Engineer: Which surface of the target does this antibody Fv cover?

Analyst: It covers a helix bearing acidic side chains and a tyrosine, along with the adjoining loop, on a sigma factor-like helix-turn-helix DNA-binding protein from Mammaliicoccus. All structures and binding effects here are computed estimates that experiments would have to confirm.

Engineer: The target sequence is: MNERIKKLEEQKERVLRLLDRFQGIEHKILRKKYVDGMTLQEIAYDLGYSEQYIRKKHAECIKRIKFIS

The starting antibody is: VH: QVQLVQSGAEVKKPGASVKVSCKASGYTDDVGTINWMRQAPGQGLEWMGWIIISGGDKKYADKFQGRVTFTLDTSISTAYMELSRLRSDDTAVYYCARSRRLETYLAYWGQGTLVTVSS VL: DVVMTQSPLSLPVTLGQPASISCRSSQSSLYNPAPIYRHWYLQKPGQSPQLLIYKISNRYSGVPDRFSGSGSGTDFTLKISRVEAEDVGVYYCMQDSYYSNTFGQGTKLEIK

The predicted pose of the binder on its target:
Amino acid sequence: MNERIKKLEEQKERVLRLLDRFQGIEHKILRKKYVDGMTLQEIAYDLGYSEQYIRKKHAECIKRIKFIS
Amino acid sequence: QVQLVQSGAEVKKPGASVKVSCKASGYTDDVGTINWMRQAPGQGLEWMGWIIISGGDKKYADKFQGRVTFTLDTSISTAYMELSRLRSDDTAVYYCARSRRLETYLAYWGQGTLVTVSS
Amino acid sequence: DVVMTQSPLSLPVTLGQPASISCRSSQSSLYNPAPIYRHWYLQKPGQSPQLLIYKISNRYSGVPDRFSGSGSGTDFTLKISRVEAEDVGVYYCMQDSYYSNTFGQGTKLEIK
Repeated sequence: MNERIKKLEEQKERVLRLLDRFQGIEHKILRKKYVDGMTLQEIAYDLGYSEQYIRKKHAECIKRIKFIS
Repeated sequence: QVQLVQSGAEVKKPGASVKVSCKASGYTDDVGTINWMRQAPGQGLEWMGWIIISGGDKKYADKFQGRVTFTLDTSISTAYMELSRLRSDDTAVYYCARSRRLETYLAYWGQGTLVTVSS
Repeated sequence: DVVMTQSPLSLPVTLGQPASISCRSSQSSLYNPAPIYRHWYLQKPGQSPQLLIYKISNRYSGVPDRFSGSGSGTDFTLKISRVEAEDVGVYYCMQDSYYSNTFGQGTKLEIK
């Protein structure tokens, strides 16, 4: 199994376990990406935010998840 | 509640441009998507594209790519659609419509702007 | 791009009778969002379109409960359990996505 694929599956599993610890826009971004399988561009459209804003928020969420777990 | 008020009817000659405004009042947010549609006499609705209010990301329908431009003036809560190189088959009622916050479906519609292109 | 095909295009109905309008999307592309992004609009004579049903089956605020939506995959349906005079107009199905939005051709509902 590719090491990169393993890392992505582990990140997804961590996000899903911690999803309920997030609220508001952060929760929506994480759910749409990791439950619904949307790209960040699609999420930006869906929520009516710029792609740049959504990418920034997603990165902040992932950083926080890495520190928690 | 949100109300969308569009600019008045316009009569244009072929080759000219038209710029339709769409001003929002009531509940306004710097989040959401504005869509532009048109409807030729006796015809159905045709999607022209969307613009995201936050940051101005936009998508134009292929048919209009190169002739249409969407802009925003957020200081007056107004969106604009400009269509250039007009021809007679651009005669239509032009609509703006806006999503609710965090949704994509078009909950609020402007009253429409008739643009007539004739010699 | 997704093409939305409605049927029928003309729908004469007797007052008090049920009505049904079908909509089919042309394809499920690799980047097409989930089929939940399907909506119904009504344009009454001389008016702007108004939202009736969003995300397949949700009635928008103020829409009577005689209107219902259903569907799965590429097929979805708007039903009116008992047609009233105020229901006259043109009904449009719509899909939305990051890539494009598409309306069906419209179904003109008339009282016969």

Numbering is sequential along each chain, and antibody residues are marked heavy or light. Heavy Gly55 grazes target Ser50, and heavy Arg101 hydrogen-bonds to target Tyr49. Is the antibody a worse binder after mutating heavy glycine 55 to leucine and heavy arginine 101 to valine?

Analyst: Yes, it is predicted to bind worse, so the start remains the parent sequence, on which the next variant is built. No reliable pose emerges. Valine cannot make arginine's side-chain hydrogen bonds, but either mutation could be responsible.

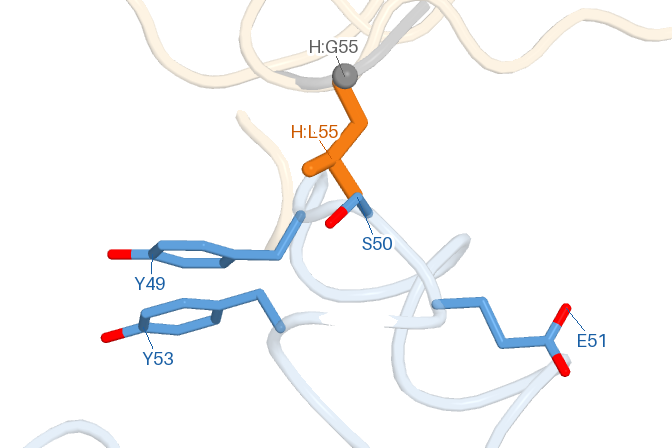
Heavy glycine 55 to leucine is laid onto the parent's pose, old residue gray and new orange, with target Tyr49, Ser50 and Glu51 in blue. These views use one predicted model apiece and draw its polar contacts as dashes; some don't hold up in repeat predictions, and the text doesn't count them.

Engineer: Heavy Val31 rests against target Gly48 and Tyr49, while heavy Glu103 skims target Asp46. With heavy valine 31 to methionine and heavy glutamate 103 to asparagine, does the variant bind less or more avidly?

Analyst: Less avidly, by prediction. Its placement is too uncertain for contacts to explain why.

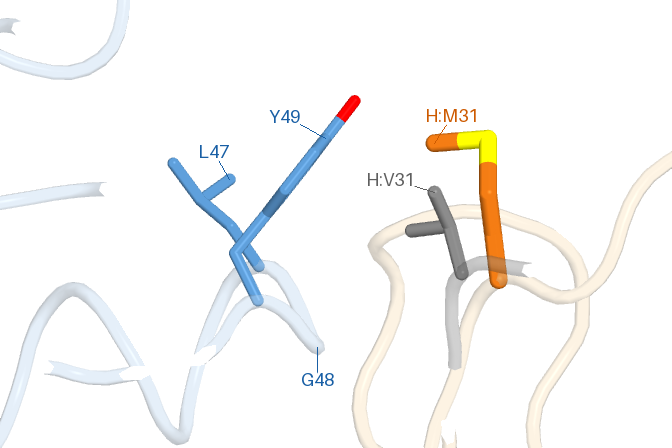
Heavy valine 31 to methionine is overlaid on the parent's pose near target Gly48 and Tyr49.

Engineer: Heavy Gly32 shares a backbone hydrogen bond with target Gly48, and light Asp96 just reaches target Tyr45. Say whether heavy glycine 32 to threonine with light aspartate 96 to histidine hurts or helps.

Analyst: It hurts predicted binding and leaves the pose unresolved. A branched side chain might disturb the close backbone pairing, though the histidine could also matter.

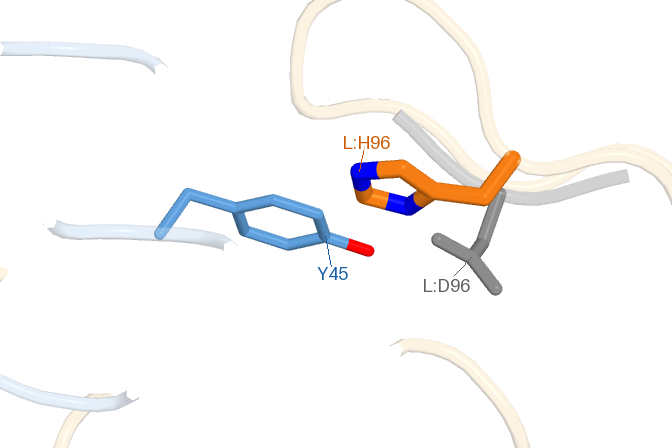
Light aspartate 96 to histidine is overlaid on the parent's pose beside target Tyr45.

Engineer: Heavy Leu102 lies against target Leu47 and Tyr49, and light Ser97 brushes target Tyr45. Does heavy leucine 102 to isoleucine with light serine 97 to isoleucine weaken binding?

Analyst: Yes, it is expected to. There is no dependable pose, so a poor fit of the beta-branched side chains is only a guess.

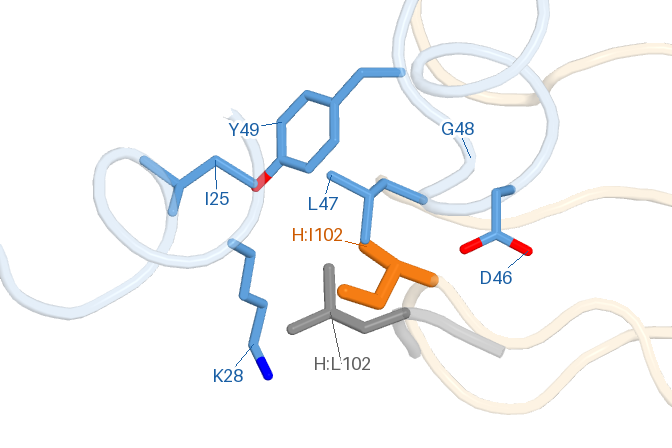
Heavy leucine 102 to isoleucine is overlaid on the parent's pose near target Leu47 and Tyr49.

Engineer: Heavy Val31 and heavy Ser54 both touch target Tyr49, and the serine's backbone bonds to that of target Ser50. Does heavy valine 31 to proline with heavy serine 54 to glycine give better affinity?

Analyst: No, poorer computed affinity, with no trustworthy pose. Both mutations alter backbone flexibility, and their effects cannot be separated.

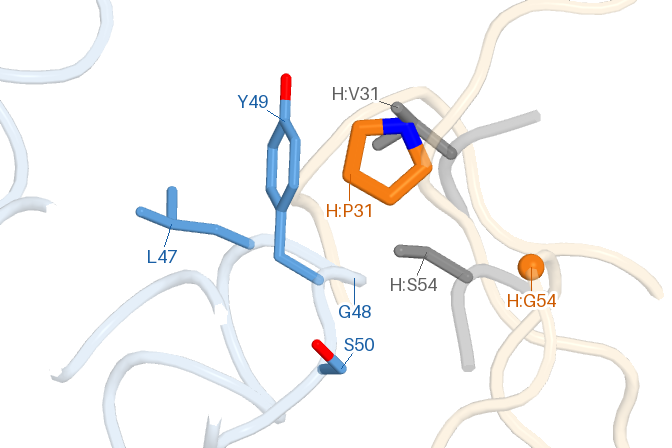
Heavy valine 31 to proline and heavy serine 54 to glycine are overlaid on the parent's pose near target Tyr49 and Ser50.

Engineer: Heavy Thr104 sits against target Tyr45 and Asp46. Is binding worse after heavy threonine 104 to tryptophan?

Analyst: Yes, it is modelled as worse. The pose is uncertain, but the large indole ring may not fit where threonine does.

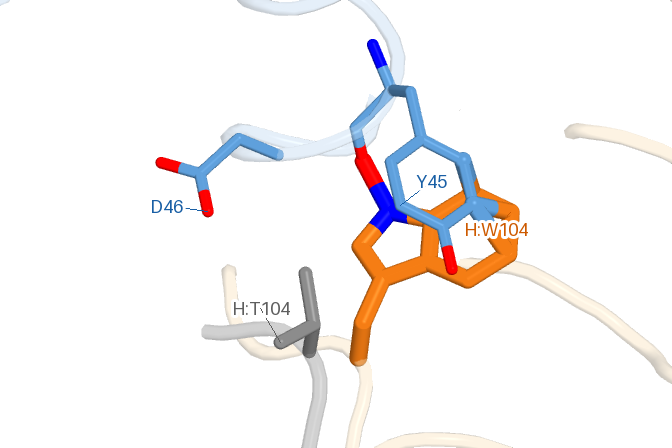
Heavy threonine 104 to tryptophan appears beside target Tyr45 and Asp46.

Engineer: Heavy Trp50 presses on target Tyr45, and heavy Gly55 grazes target Ser50. Does the variant with heavy tryptophan 50 to phenylalanine and heavy glycine 55 to histidine bind less or more avidly?

Analyst: Less avidly in the prediction, without a settled pose. The smaller ring may cover target Tyr45 less well, or histidine may strain a turn suited to glycine.

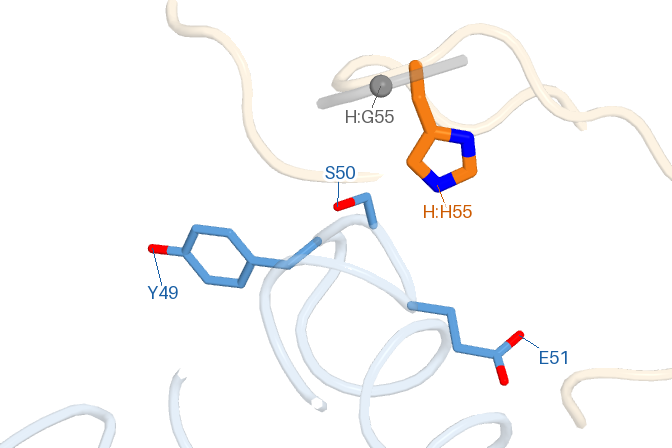
Heavy glycine 55 to histidine appears with target Tyr49, Ser50 and Glu51.

Engineer: Heavy Val31 contacts target Gly48 and Tyr49, and light Asn101 hydrogen-bonds to target Tyr45. Does heavy valine 31 to tyrosine with light asparagine 101 to isoleucine hurt or help?

Analyst: It hurts computed binding. No clear pose shows why, though added bulk and a lost polar group are both candidates.

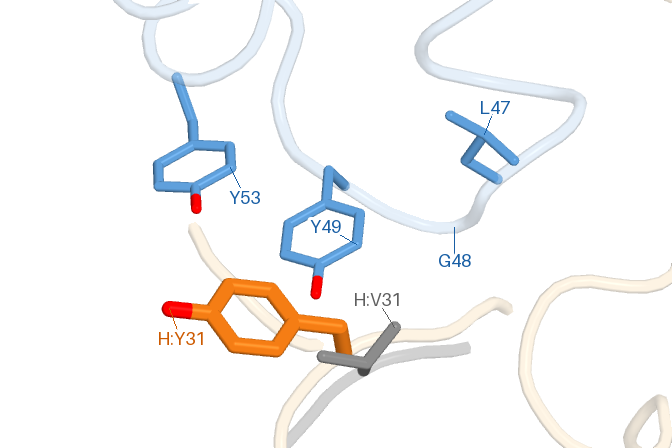
Heavy valine 31 to tyrosine is overlaid on the parent's pose near target Gly48 and Tyr49.

Engineer: Light Tyr37 touches and hydrogen-bonds to target Asp46, while light Asn101 bonds to target Tyr45. Does light tyrosine 37 to valine with light asparagine 101 to glutamine weaken binding?

Analyst: No, it strengthens predicted binding, and this becomes the parent sequence. Light Val37 has no stable target contact, and light Gln101 only brushes target Tyr45. Heavy Val31 also loses target Gly48, and heavy Leu102 loses target Leu47, so the contacts do not explain the gain.

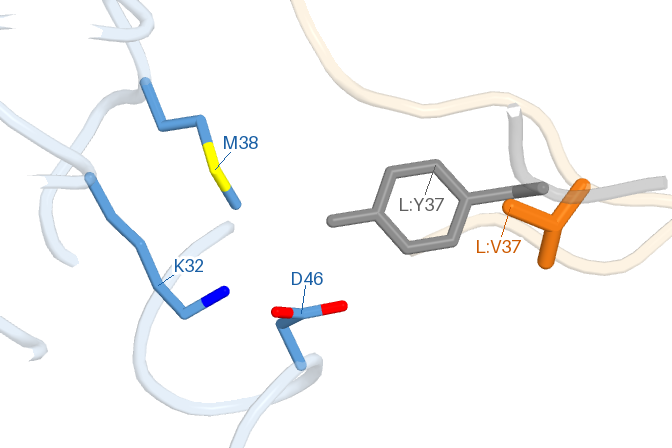
Light tyrosine 37 to valine appears with target Lys32, Met38 and Asp46.

Engineer: Heavy Ile52 covers target Gly48 and Tyr49, and light Ala34 meets target Glu42. Does heavy isoleucine 52 to valine with light alanine 34 to proline improve affinity over the new parent sequence?

Analyst: No, modelled affinity is poorer. Heavy Val52 keeps only target Tyr49, and light Pro34 makes no lasting contact. Reduced packing at either site could account for it.

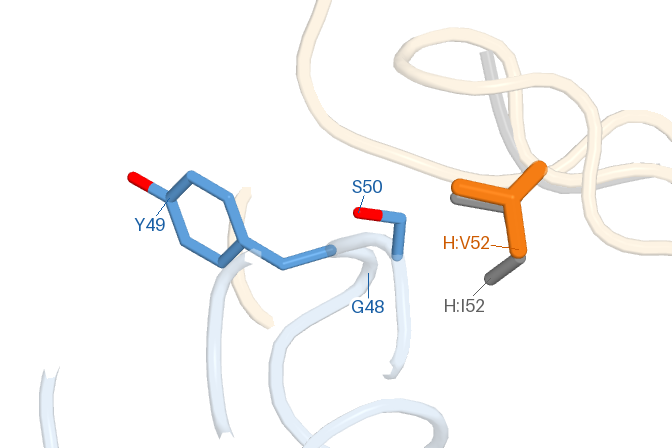
Heavy isoleucine 52 to valine appears with target Gly48, Tyr49 and Ser50.

Engineer: Heavy Asp57 touches target Ser50 and bonds to the backbone of target Glu51, despite their like charges. Light Pro35 rests on target Met38. Is binding worse after heavy aspartate 57 to isoleucine and light proline 35 to asparagine?

Analyst: Yes, far worse by prediction, with no reliable pose. Losing the hydrogen bond or proline's rigidity may outweigh any relief from charge repulsion.

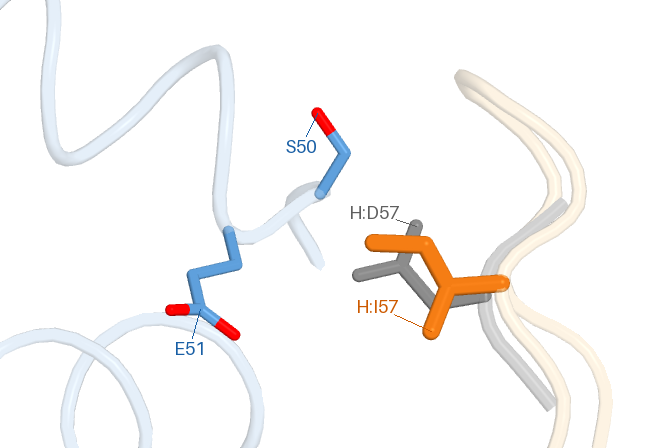
Heavy aspartate 57 to isoleucine is overlaid on the parent's pose near target Ser50 and Glu51.

Engineer: Heavy Val31 lies on target Tyr49, and light Pro35 on target Met38. With heavy valine 31 to proline and light proline 35 to arginine, is binding less or more avid?

Analyst: More avid, as computed, and both mutations enter the parent sequence. Heavy Pro31 keeps target Tyr49, light Arg35 reaches target Met38 and Glu42, and heavy Leu102 regains target Leu47. A positive charge plausibly suits this acidic patch, though neither mutation is tested alone.

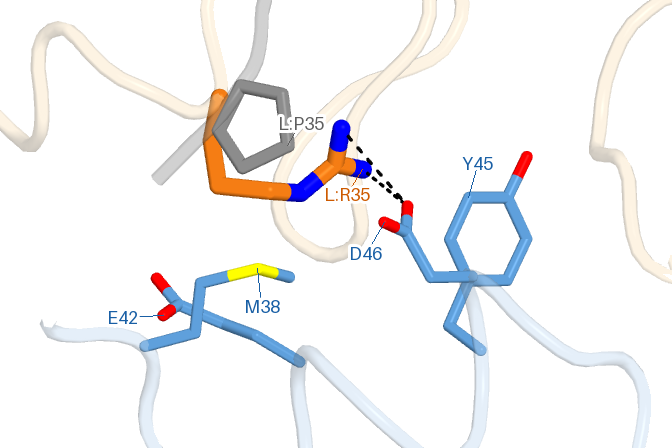
Light proline 35 to arginine appears with target Met38 and Glu42.

Engineer: Heavy Leu102 now contacts target Lys28 and Leu47, while light Tyr98 spans target Gln41, Glu42 and Tyr45. Say whether heavy leucine 102 to isoleucine with light tyrosine 98 to leucine hurts or helps.

Analyst: It hurts predicted binding badly, and the pose is unresolved. Leucine may not replace tyrosine's broad face. Both variants containing heavy Ile102 fare worse, but each carries another mutation.

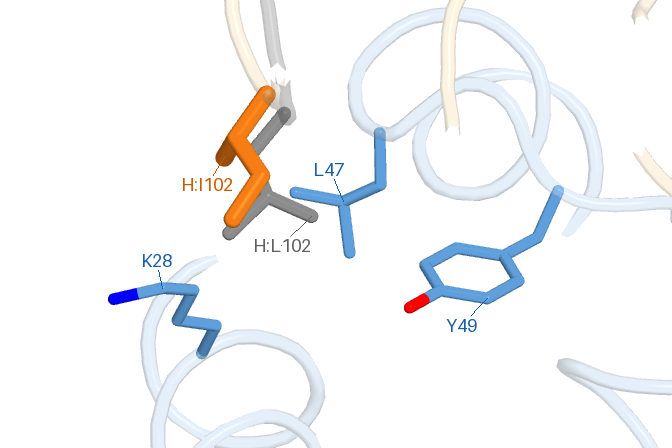
Heavy leucine 102 to isoleucine appears with target Lys28, Leu47 and Tyr49.

Engineer: Light Val37 has no consistent partner on the target. Does light valine 37 to lysine weaken binding?

Analyst: No, modelled binding strengthens, and the lysine joins the parent sequence. It forms a salt bridge with target Asp46, although heavy Ile52 loses target Gly48. The long, positive side chain probably helps by reaching an acid that valine leaves unpaired.

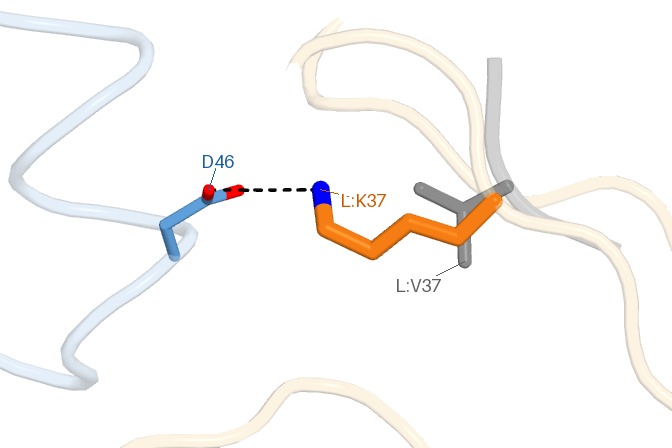
Light valine 37 to lysine appears beside target Asp46.

Engineer: Heavy Pro31 touches target Tyr49, and heavy Thr104 touches target Tyr45 and Asp46. Does heavy proline 31 to valine with heavy threonine 104 to aspartate give better affinity?

Analyst: No, much poorer predicted affinity. Heavy Val31 keeps target Tyr49, and heavy Leu102 trades target Lys28 for Tyr49. Heavy Asp104 loses target Tyr45 and sits against target Asp46, suggesting repulsion between the acids.

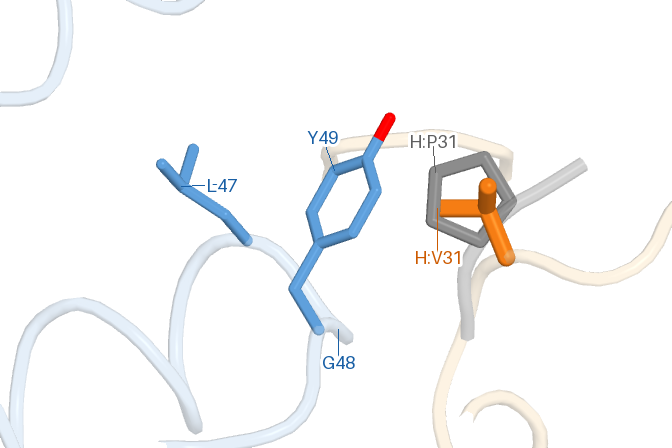
Heavy proline 31 to valine appears with target Leu47, Gly48 and Tyr49.

Engineer: Heavy Thr33 leans on target Tyr45. Is the antibody a worse binder after heavy threonine 33 to glutamate?

Analyst: Yes, it is expected to bind far worse. No dependable pose emerges, but a longer, negative side chain probably fits poorly against a tyrosine on an acidic helix.

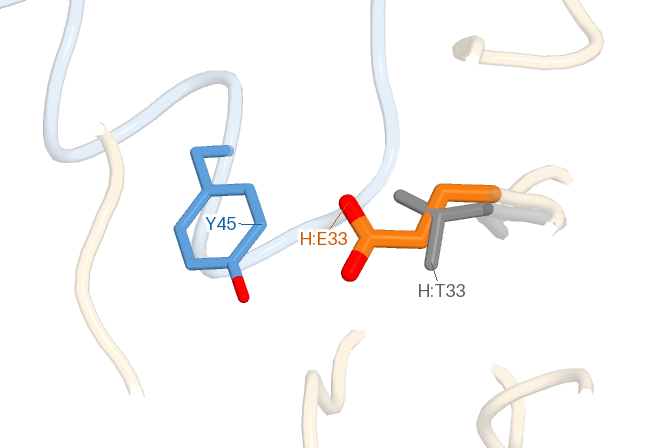
Heavy threonine 33 to glutamate is overlaid on the parent's pose beside target Tyr45.

Engineer: Heavy Thr104 still contacts target Tyr45 and Asp46. With heavy threonine 104 to aspartate alone, does the variant bind less or more avidly?

Analyst: Far less avidly in the prediction, so this mutation suffices for a large loss. The aspartate gains a salt bridge with target Lys32, but apparently that cannot offset pressing against target Asp46 and losing target Tyr45.

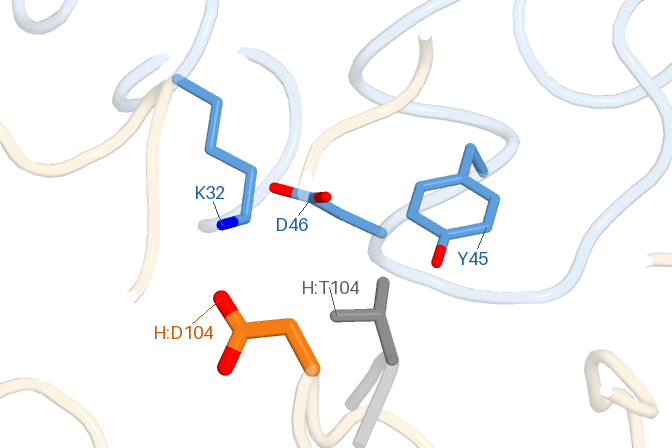
Heavy threonine 104 to aspartate appears with target Lys32, Tyr45 and Asp46.

Engineer: Heavy Pro31 meets target Tyr49, while heavy Asp57 touches target Ser50 and bonds to the target Glu51 backbone. Does heavy proline 31 to valine with heavy aspartate 57 to tyrosine hurt or help?

Analyst: It hurts computed binding. Heavy Val31 retains target Tyr49, and heavy Tyr57 retains target Ser50 without the hydrogen bond. That bond may matter, though removing the proline could contribute.

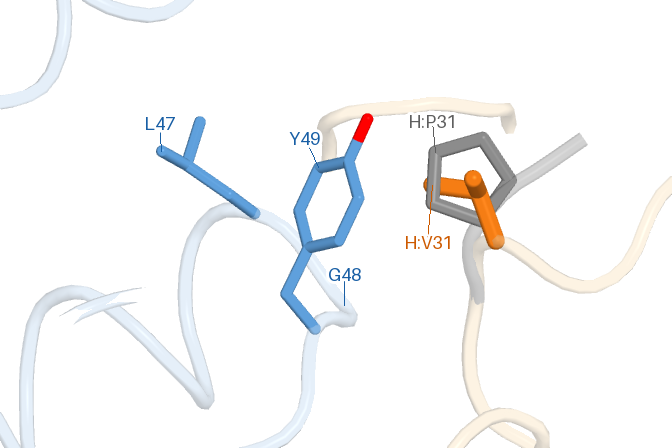
Heavy proline 31 to valine is shown near target Leu47, Gly48 and Tyr49.

Engineer: Which design ranks best overall?

Analyst: The best is the current parent sequence: VH: QVQLVQSGAEVKKPGASVKVSCKASGYTDDPGTINWMRQAPGQGLEWMGWIIISGGDKKYADKFQGRVTFTLDTSISTAYMELSRLRSDDTAVYYCARSRRLETYLAYWGQGTLVTVSS VL: DVVMTQSPLSLPVTLGQPASISCRSSQSSLYNPARIKRHWYLQKPGQSPQLLIYKISNRYSGVPDRFSGSGSGTDFTLKISRVEAEDVGVYYCMQDSYYSQTFGQGTKLEIK

Relative to the start, it carries heavy valine 31 to proline, light proline 35 to arginine, light tyrosine 37 to lysine and light asparagine 101 to glutamine. Its predicted binding is far better, and its interface is modelled with moderate confidence.

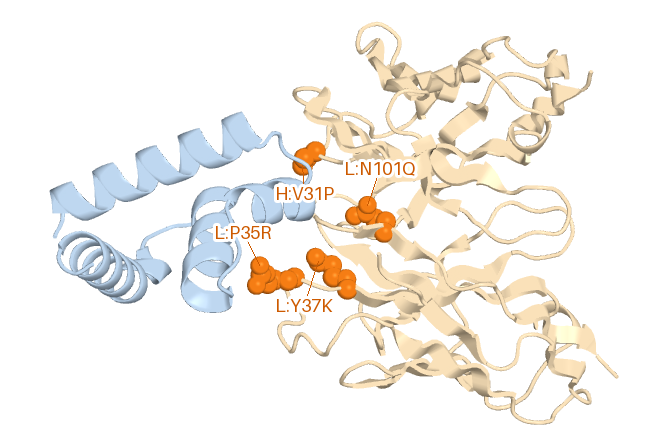
The final complex shows the target in pale blue and the antibody in pale orange, with side chains that differ from the start as orange spheres.

Engineer: What does this target want from a binder?

Analyst: The predictions favor long, positive side chains facing the acidic helix. In the final model, light Lys37 pairs with target Asp46 and light Arg35 with target Glu42, though only the lysine's benefit is isolated.

They also favor surrounding target Tyr45 with aromatic rings at heavy Trp50 and light Tyr98, small neutral side chains at heavy Thr33 and Thr104, and hydrogen-bond partners at light Asp96 and Gln101. Toward the loop, heavy Pro31 and Ile52 offer nonpolar surfaces to target Tyr49, as heavy Leu102 does to target Leu47, while heavy Gly32 and Asp57 bond to the target backbone. Most of these preferences rest on modelled contacts and paired mutations, so they are less certain.

The clearest things to avoid, according to the single-mutation predictions, are acidic side chains at heavy positions 33 and 104, and tryptophan's bulk at heavy 104.